# Shaping a minibinder against an N-acetyltransferase domain

The target is an N-acetyltransferase domain-containing protein, or possibly a single domain of it. The site lies across helices, strands and loops, and mixes acidic side chains with aromatic and aliphatic ones.

Target sequence: MERNISKEYTIRIATENESDSIIILLKEVAQWLQHKEVDQWQYLLGEEATAEILECIREKYTYVVMKEDEIVGTVTVSPKQNEWDEHIFGKEEVSNSLYIHRFAVKRKYKGNGIGEWILHWVEENVQSDKEYLKLDCVGHNQLLNDFYKRCGFEYIGSTDGLSKFQKRRRK

Starting binder, 65 residues long: SDDFFIKSFLYPMLFVAEKAQKEVKDPDKKRHLRRKIKVFEKFIDKGKFSFAIQVLELIIHLLGQ

Folding the sequences together gives this model.
Amino acid sequence: MERNISKEYTIRIATENESDSIIILLKEVAQWLQHKEVDQWQYLLGEEATAEILECIREKYTYVVMKEDEIVGTVTVSPKQNEWDEHIFGKEEVSNSLYIHRFAVKRKYKGNGIGEWILHWVEENVQSDKEYLKLDCVGHNQLLNDFYKRCGFEYIGSTDGLSKFQKRRRK
Amino acid sequence: SDDFFIKSFLYPMLFVAEKAQKEVKDPDKKRHLRRKIKVFEKFIDKGKFSFAIQVLELIIHLLGQ
Repeated sequence: MERNISKEYTIRIATENESDSIIILLKEVAQWLQHKEVDQWQYLLGEEATAEILECIREKYTYVVMKEDEIVGTVTVSPKQNEWDEHIFGKEEVSNSLYIHRFAVKRKYKGNGIGEWILHWVEENVQSDKEYLKLDCVGHNQLLNDFYKRCGFEYIGSTDGLSKFQKRRRK
Repeated sequence: SDDFFIKSFLYPMLFVAEKAQKEVKDPDKKRHLRRKIKVFEKFIDKGKFSFAIQVLELIIHLLGQ
């Protein structure tokens, strides 16, 4: 199964000139549909969100998932806590974790194990001395919570309705 | 720009959430909403508007239960 997916898709570090494509993908994947004003808000939020996305791309924390020449997904893997991580996981002066953010796959390409494959790739291929992978997701989204458990992440609690997950890395 | 968004959307939504929280009868739900509203305001004050929107979605979900 992984062998077939790896013949169709590749993962590499994002480049700065791909930032617009990544932002568009993230907006398309975002689950803002229950609030029809949300698309309007995403347009107005562009400067703050764009700056953070661009910084992660420039720091080489952001990856793209490719099918031929199409970007079909993205994932950001950061060795530093942002302010969200500090709130959710608690601030650490020196964190022992990589934080996974903005993990997204275009809707057309979901459903054949690609998400599991991407997270497995991150675990095997991202170079770091950090001991853990960490992420959070909305606690009331049962499908997402089950997905991360199936990927081998351990539930370690909840903060403000966000489920917290970690997975121990091999060093 | 950002000033219009803050004044036209985020602070009005903070105000609405605060009023809605005061109307909640269940003490546990009321407490959970109050905490989320404080976090929402914190991220607005820090200029972390994408994080603020994430918290707002959690508030809206909790209010709908």

All structures and binding changes described here come from computation, and none has been observed experimentally.

Binder helix 2 lies against target Trp84, His87 and Asp160. Helix 3 meets target Glu48, Glu83 and Trp84 and extends toward His140, while helix 1 begins near target Glu47. Each mutant is compared with the parent, meaning the best design so far, and its changes are discarded unless it becomes the new parent.

## Helices 2 and 3 around target Trp84

With F51Y, the modelled complex seems far more tightly bound. Binder Phe51, early in helix 3, rests against target Glu83 and Trp84. Tyrosine keeps those contacts and adds hydrogen bonds to target Glu52 and Asn82. The ring probably holds its new hydroxyl just where these polar groups can use it. This mutant becomes the parent.

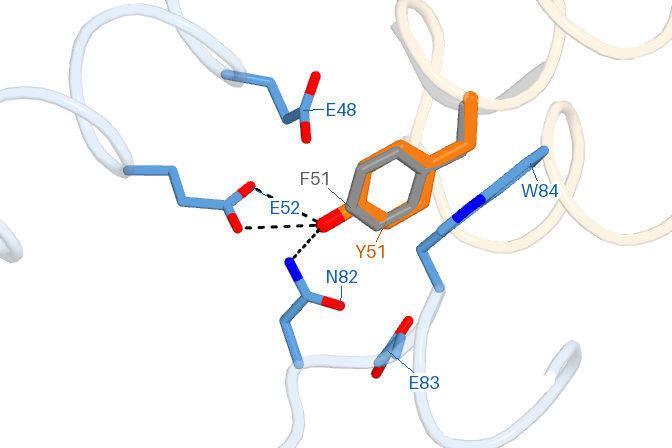
F51Y, with the old side chain in gray, the new one in orange, and target Glu48, Glu52, Asn82, Glu83 and Trp84 in blue. Only one of the repeated predictions is pictured each time, with dashes for its possible hydrogen bonds; some don't hold up in repeat predictions, and the text doesn't count them.

The prediction for Q54T is a setback. Glutamine and threonine at this helix 3 position both touch target Trp84, and the binder even gains contacts with target Trp41 and Leu44, so the contacts do not explain the loss. Threonine's branched side chain may suit the helix less well.

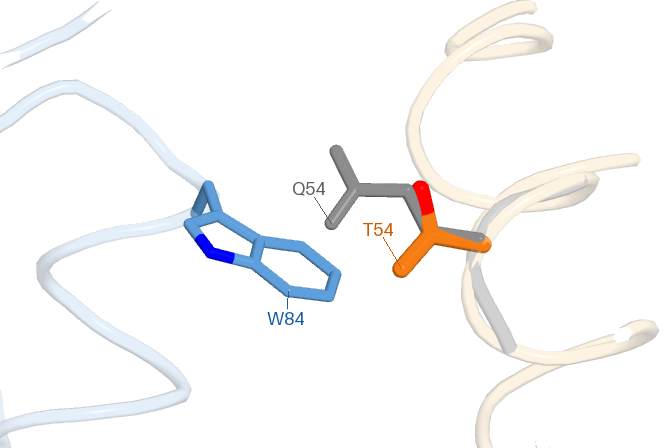
Q54T beside target Trp84.

Together, K36S, K42D, F43H and F49N are predicted to render the binder much less sticky toward the target. In the parent, Lys36 meets target Asp160, Lys42 hydrogen-bonds to target His87, Phe43 lies against target Trp84 and His87, and Phe49 grazes target Glu48. The mutant cannot be placed reliably. Losing positive charge near an acidic surface may hurt, but no single change can be blamed.

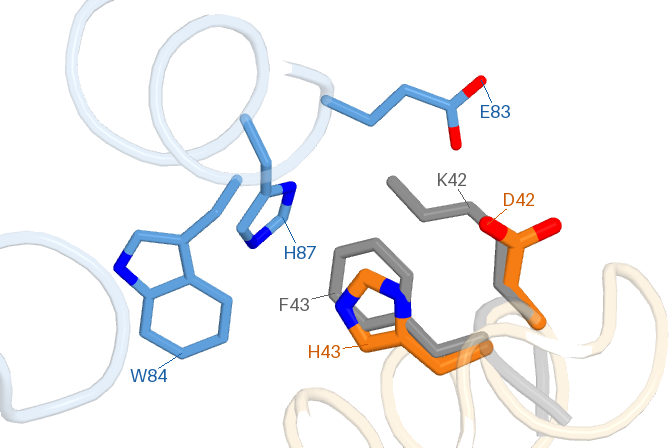
F43H and K42D, laid onto the parent's pose, near target Glu83, Trp84 and His87.

With F43T alone, the computed complex seems far more loosely bound. The binder's position again becomes uncertain. Threonine is probably too small and polar to replace the phenyl ring that helix 2 presents to target Trp84 and His87.

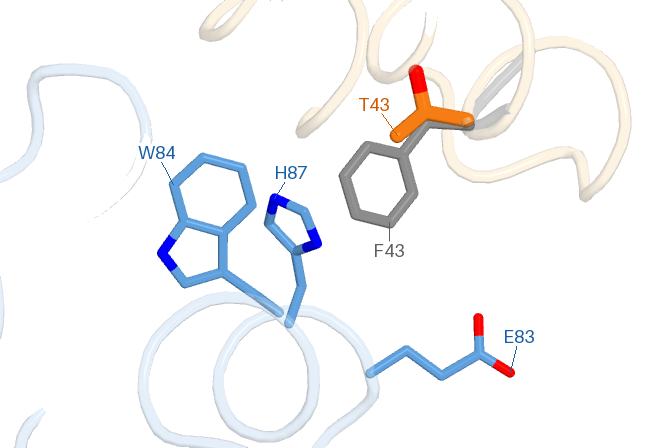
F43T, laid onto the parent's pose, near target Glu83, Trp84 and His87.

For D2R, Y51N, Q54M and E57L, the predicted result is a large setback. Binder Arg2 turns a like-charge encounter with target Glu47 into a salt bridge, Met54 keeps the contact with target Trp84, and Leu57 only brushes the target. Binder Asn51, however, loses target Glu52, Asn82 and Glu83, retaining only Trp84. An attractive new charge pair does not guarantee a better design.

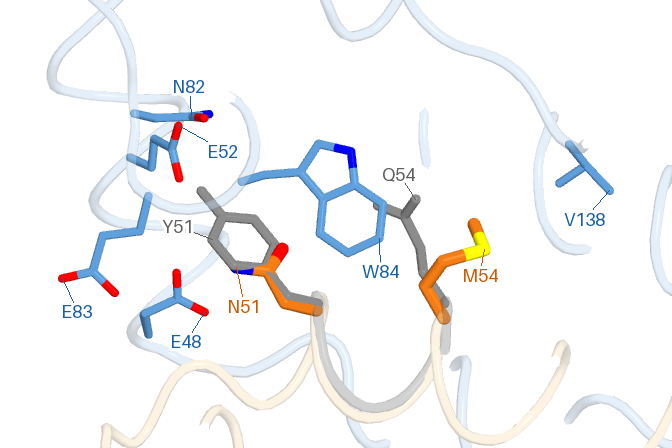
Y51N and Q54M among target Glu52, Asn82, Glu83, Trp84 and Val138.

By itself, Y51N is expected to make the binder much less sticky. Asparagine again touches only target Trp84, and new contacts from binder Leu56 and Ile60 to target Trp41 do not compensate. Although polar, asparagine is presumably too short to reach tyrosine's partners. This change could account for the previous mutant's loss.

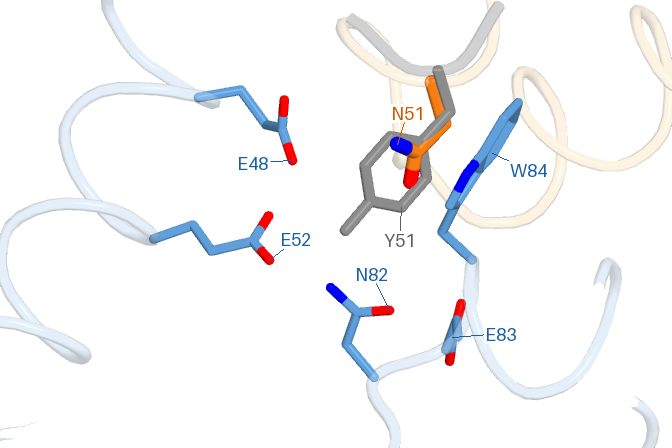
Y51N with target Glu48, Glu52, Asn82, Glu83 and Trp84.

## Along helix 3 and its neighbours

With K36R and I53Q, the modelled complex seems more tightly bound. Binder Arg36 lies against target Asp160, as lysine did. In helix 3, Ile53 touches target Tyr43 and Leu44, whereas Gln53 touches target Trp41 and Leu44 and hydrogen-bonds to the Trp41 backbone. Binder Phe9 and Ile60 also gain contact with that tryptophan. The hydrogen bond is a plausible contributor, though neither change is tested alone. Both are carried forward.

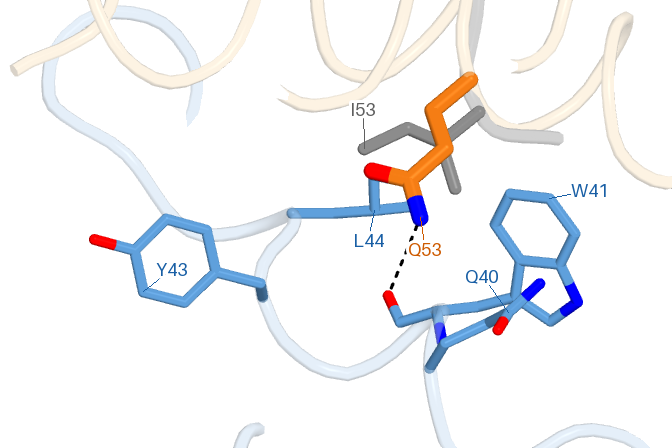
I53Q beside target Gln40, Trp41, Tyr43 and Leu44.

The prediction for K42H and L58W is a large setback. Binder His42 loses lysine's hydrogen bond to target His87 and finds no lasting partner. Binder Leu58 fits against target Val138 and Leu162, but tryptophan keeps only Val138. Shorter reach at one position, excess bulk at the other, or both may be responsible.

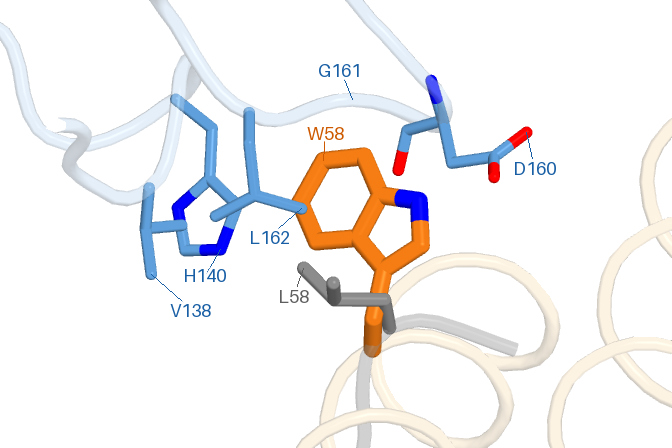
L58W near target Val138, His140, Asp160, Gly161 and Leu162.

Y51Q with I60V leaves the binder much less sticky in the calculation. Binder Val60 still touches target Trp41, but Gln51 keeps only target Trp84, and binder Ser50 loses a hydrogen bond to target Glu48. Binder Lys46 gains contact with target Glu83. The longer amide seems no substitute for tyrosine either.

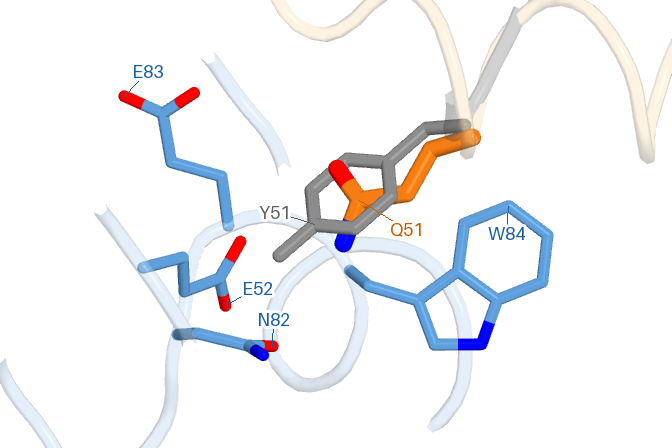
Y51Q with target Glu52, Asn82, Glu83 and Trp84.

With F9W, F43Q, Y51F and H61S, the predicted complex seems far more loosely bound. In the parent, Phe9 touches target Gln40 and Trp41, and His61 touches target His140. No dependable arrangement emerges for the mutant, so its contacts are unknown. Earlier single changes cast suspicion on removing the binder's Phe43 ring and Tyr51 hydroxyl.

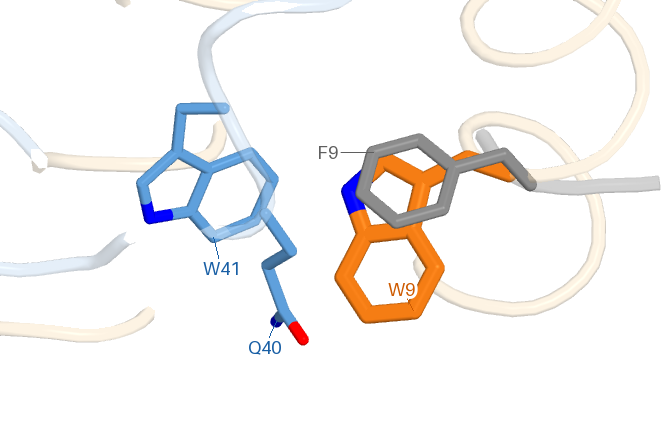
F9W, laid onto the parent's pose, beside target Gln40 and Trp41.

Y51E amounts to a large computed setback, with no trustworthy placement of the binder. Glutamate removes the ring that meets target Trp84 and would bring a negative charge close to target Glu52 and Glu83. Repulsion probably compounds the lost packing.

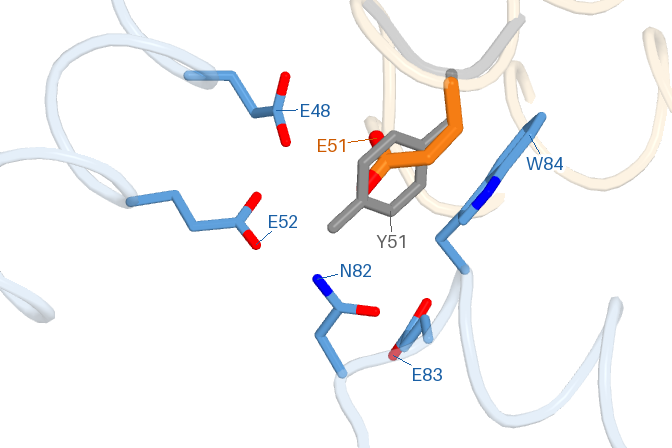
Y51E, laid onto the parent's pose, among target Glu48, Glu52, Asn82, Glu83 and Trp84.

H61Y is predicted to render the binder no more or less sticky. Late in helix 3, either ring lies against target His140, suggesting that the two can serve the same role. Binder Ile60 loses contact with target Trp41. The parent stays as it is.

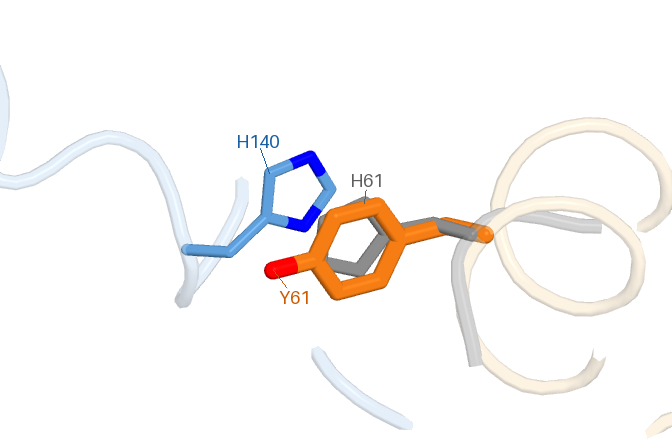
H61Y beside target His140.

With M13V, G47E, S50A and Y51L, the modelled complex seems far more loosely bound, and its geometry is uncertain. The parent's Met13 and Gly47 only skim the target, but Ser50 hydrogen-bonds to target Glu48 through both backbone and side chain. Alanine lacks serine's hydroxyl, leucine lacks tyrosine's ring and hydroxyl, and the new loop glutamate would sit near target Glu48. Any of these could contribute.

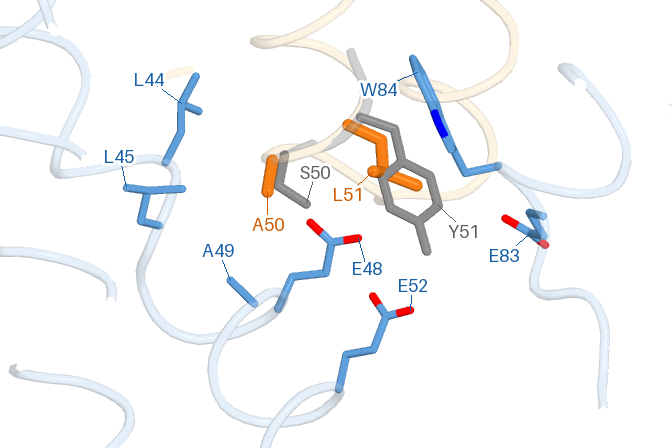
S50A and Y51L near target Glu48, Glu52, Glu83 and Trp84.

## Helices 1 and 2 and the acidic surface

For V39F and Q54D, the predicted result is a setback. Binder position 39, in helix 2, still touches target His87, and position 54 still touches target Trp84. Binder Asp2 even gains a hydrogen bond to target Tyr43. These contacts leave the loss unexplained.

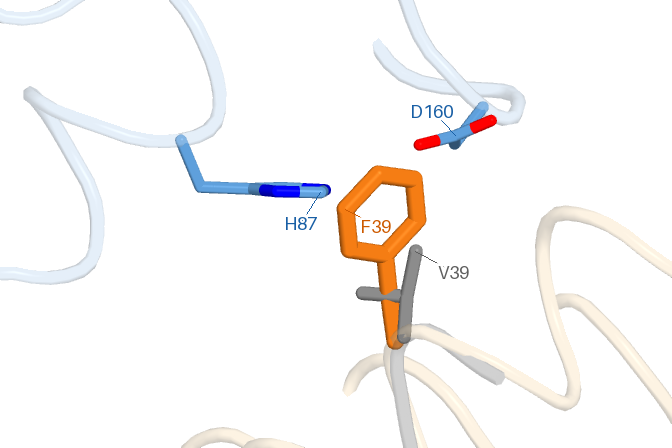
V39F near target His87 and Asp160.

Together, I6L, K46R, E57D and H61Y are expected to make the binder stickier. At the end of helix 2, Lys46 hardly reaches target Glu83, whereas Arg46 forms a salt bridge with it. Binder position 6 has no persistent target contact before or after, Asp57 and Ile60 give up target Trp41, and Tyr61 keeps target His140. Binder Asp2 also settles against target Glu47. The salt bridge is a likely contributor, since H61Y alone was neutral, but its effect is not isolated. All four changes enter the parent.

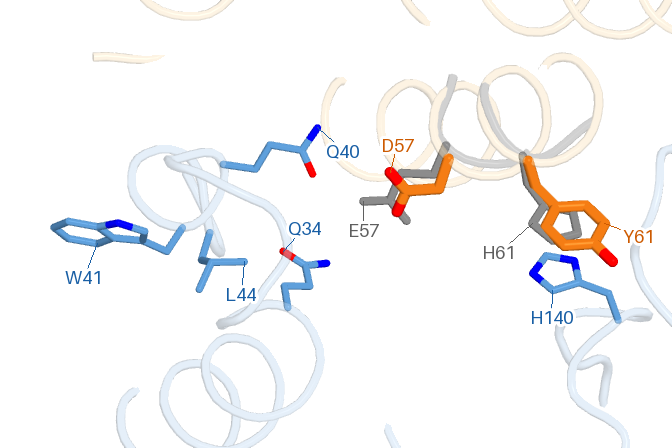
E57D and H61Y with target Gln34, Gln40, Trp41, Leu44 and His140.

With R46S and Y51W, the computed complex seems far more loosely bound. Binder Ser46 replaces the salt bridge to target Glu83 with a hydrogen bond. Binder Trp51 touches all of tyrosine's partners but no longer hydrogen-bonds to target Glu52 or Asn82. Other contacts also disappear, including the bond from binder Lys42 to target His87. A larger ring apparently cannot reproduce tyrosine's polar fit, though the lost charge may matter too.

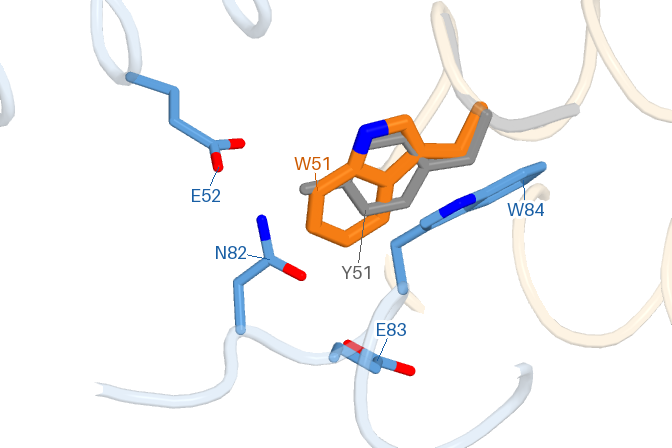
Y51W among target Glu52, Asn82, Glu83 and Trp84.

The prediction for D2Y and F43S is a large setback. The parent's Asp2 hydrogen-bonds to the backbone of target Glu47 and Glu48, while Phe43 lies against target Glu83, Trp84 and His87. The mutant has no reliable bound position. Serine probably shares threonine's shortcomings at binder position 43, although D2Y may add to the loss.

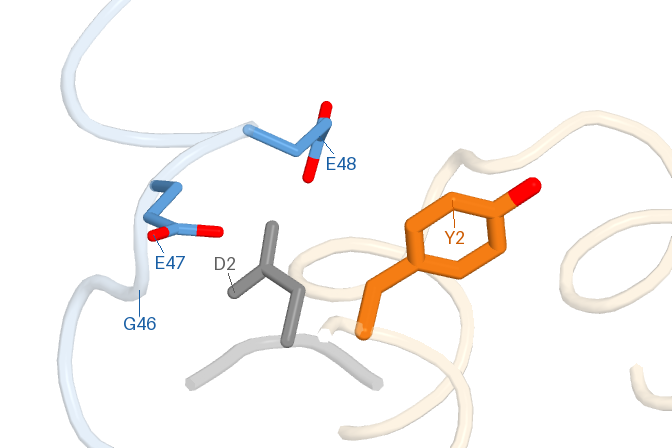
D2Y, laid onto the parent's pose, beside target Gly46, Glu47 and Glu48.

D2Q with R35K is predicted to leave the binder less sticky. Binder Gln2 removes the like charge near target Glu47, but loses the backbone hydrogen bonds and makes only glancing contact. In helix 2, Lys35 loses arginine's salt bridge to target Asp160. Either loss may matter, and keeping a charge evidently need not keep its interaction.

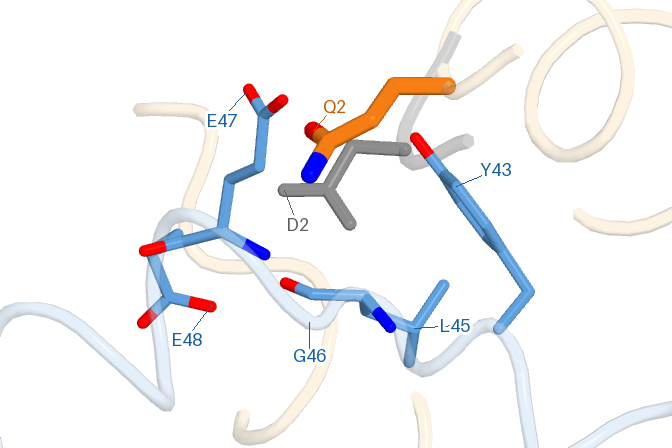
D2Q near target Tyr43, Leu45, Gly46, Glu47 and Glu48.

## The whole interface

The best design carries I6L, K36R, K46R, F51Y, I53Q, E57D and H61Y. It is predicted to bind far better than the starting design, and its interface is modelled with confidence.

Final sequence: SDDFFLKSFLYPMLFVAEKAQKEVKDPDKKRHLRRRIKVFEKFIDRGKFSYAQQVLDLIIYLLGQ

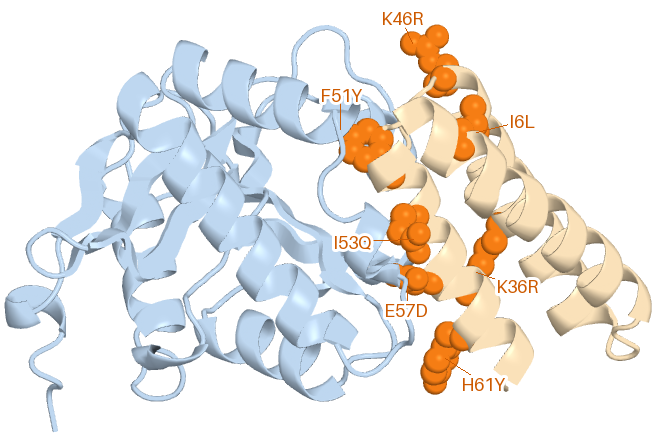
The final complex, with the target in pale blue, the binder in pale orange, and side chains that differ from the start as orange spheres.

Above all, the predictions favor two binder aromatics around target Trp84. Position 51 needs tyrosine, which combines ring contact with hydrogen bonds to target Glu52 and Asn82. Position 43 favors phenylalanine, whose nonpolar ring also meets target His87.

Evidence for the surrounding positions comes mostly from combined changes. It favors binder Arg35 and Arg46 opposite target Asp160 and Glu83, Lys42 toward target His87, Gln53 at the backbone of target Trp41, and Leu58 against target Val138 and Leu162. Binder Asp2 and Ser50 supply hydrogen bonds around target Glu48. At binder position 54, glutamine is preferred to threonine, while position 61 accepts histidine or tyrosine.

The predictions argue against smaller, polar side chains at binder position 43, against amides, an acid or a ring without the hydroxyl at position 51, and, more tentatively, against shortening the basic side chains that helix 2 extends toward the target.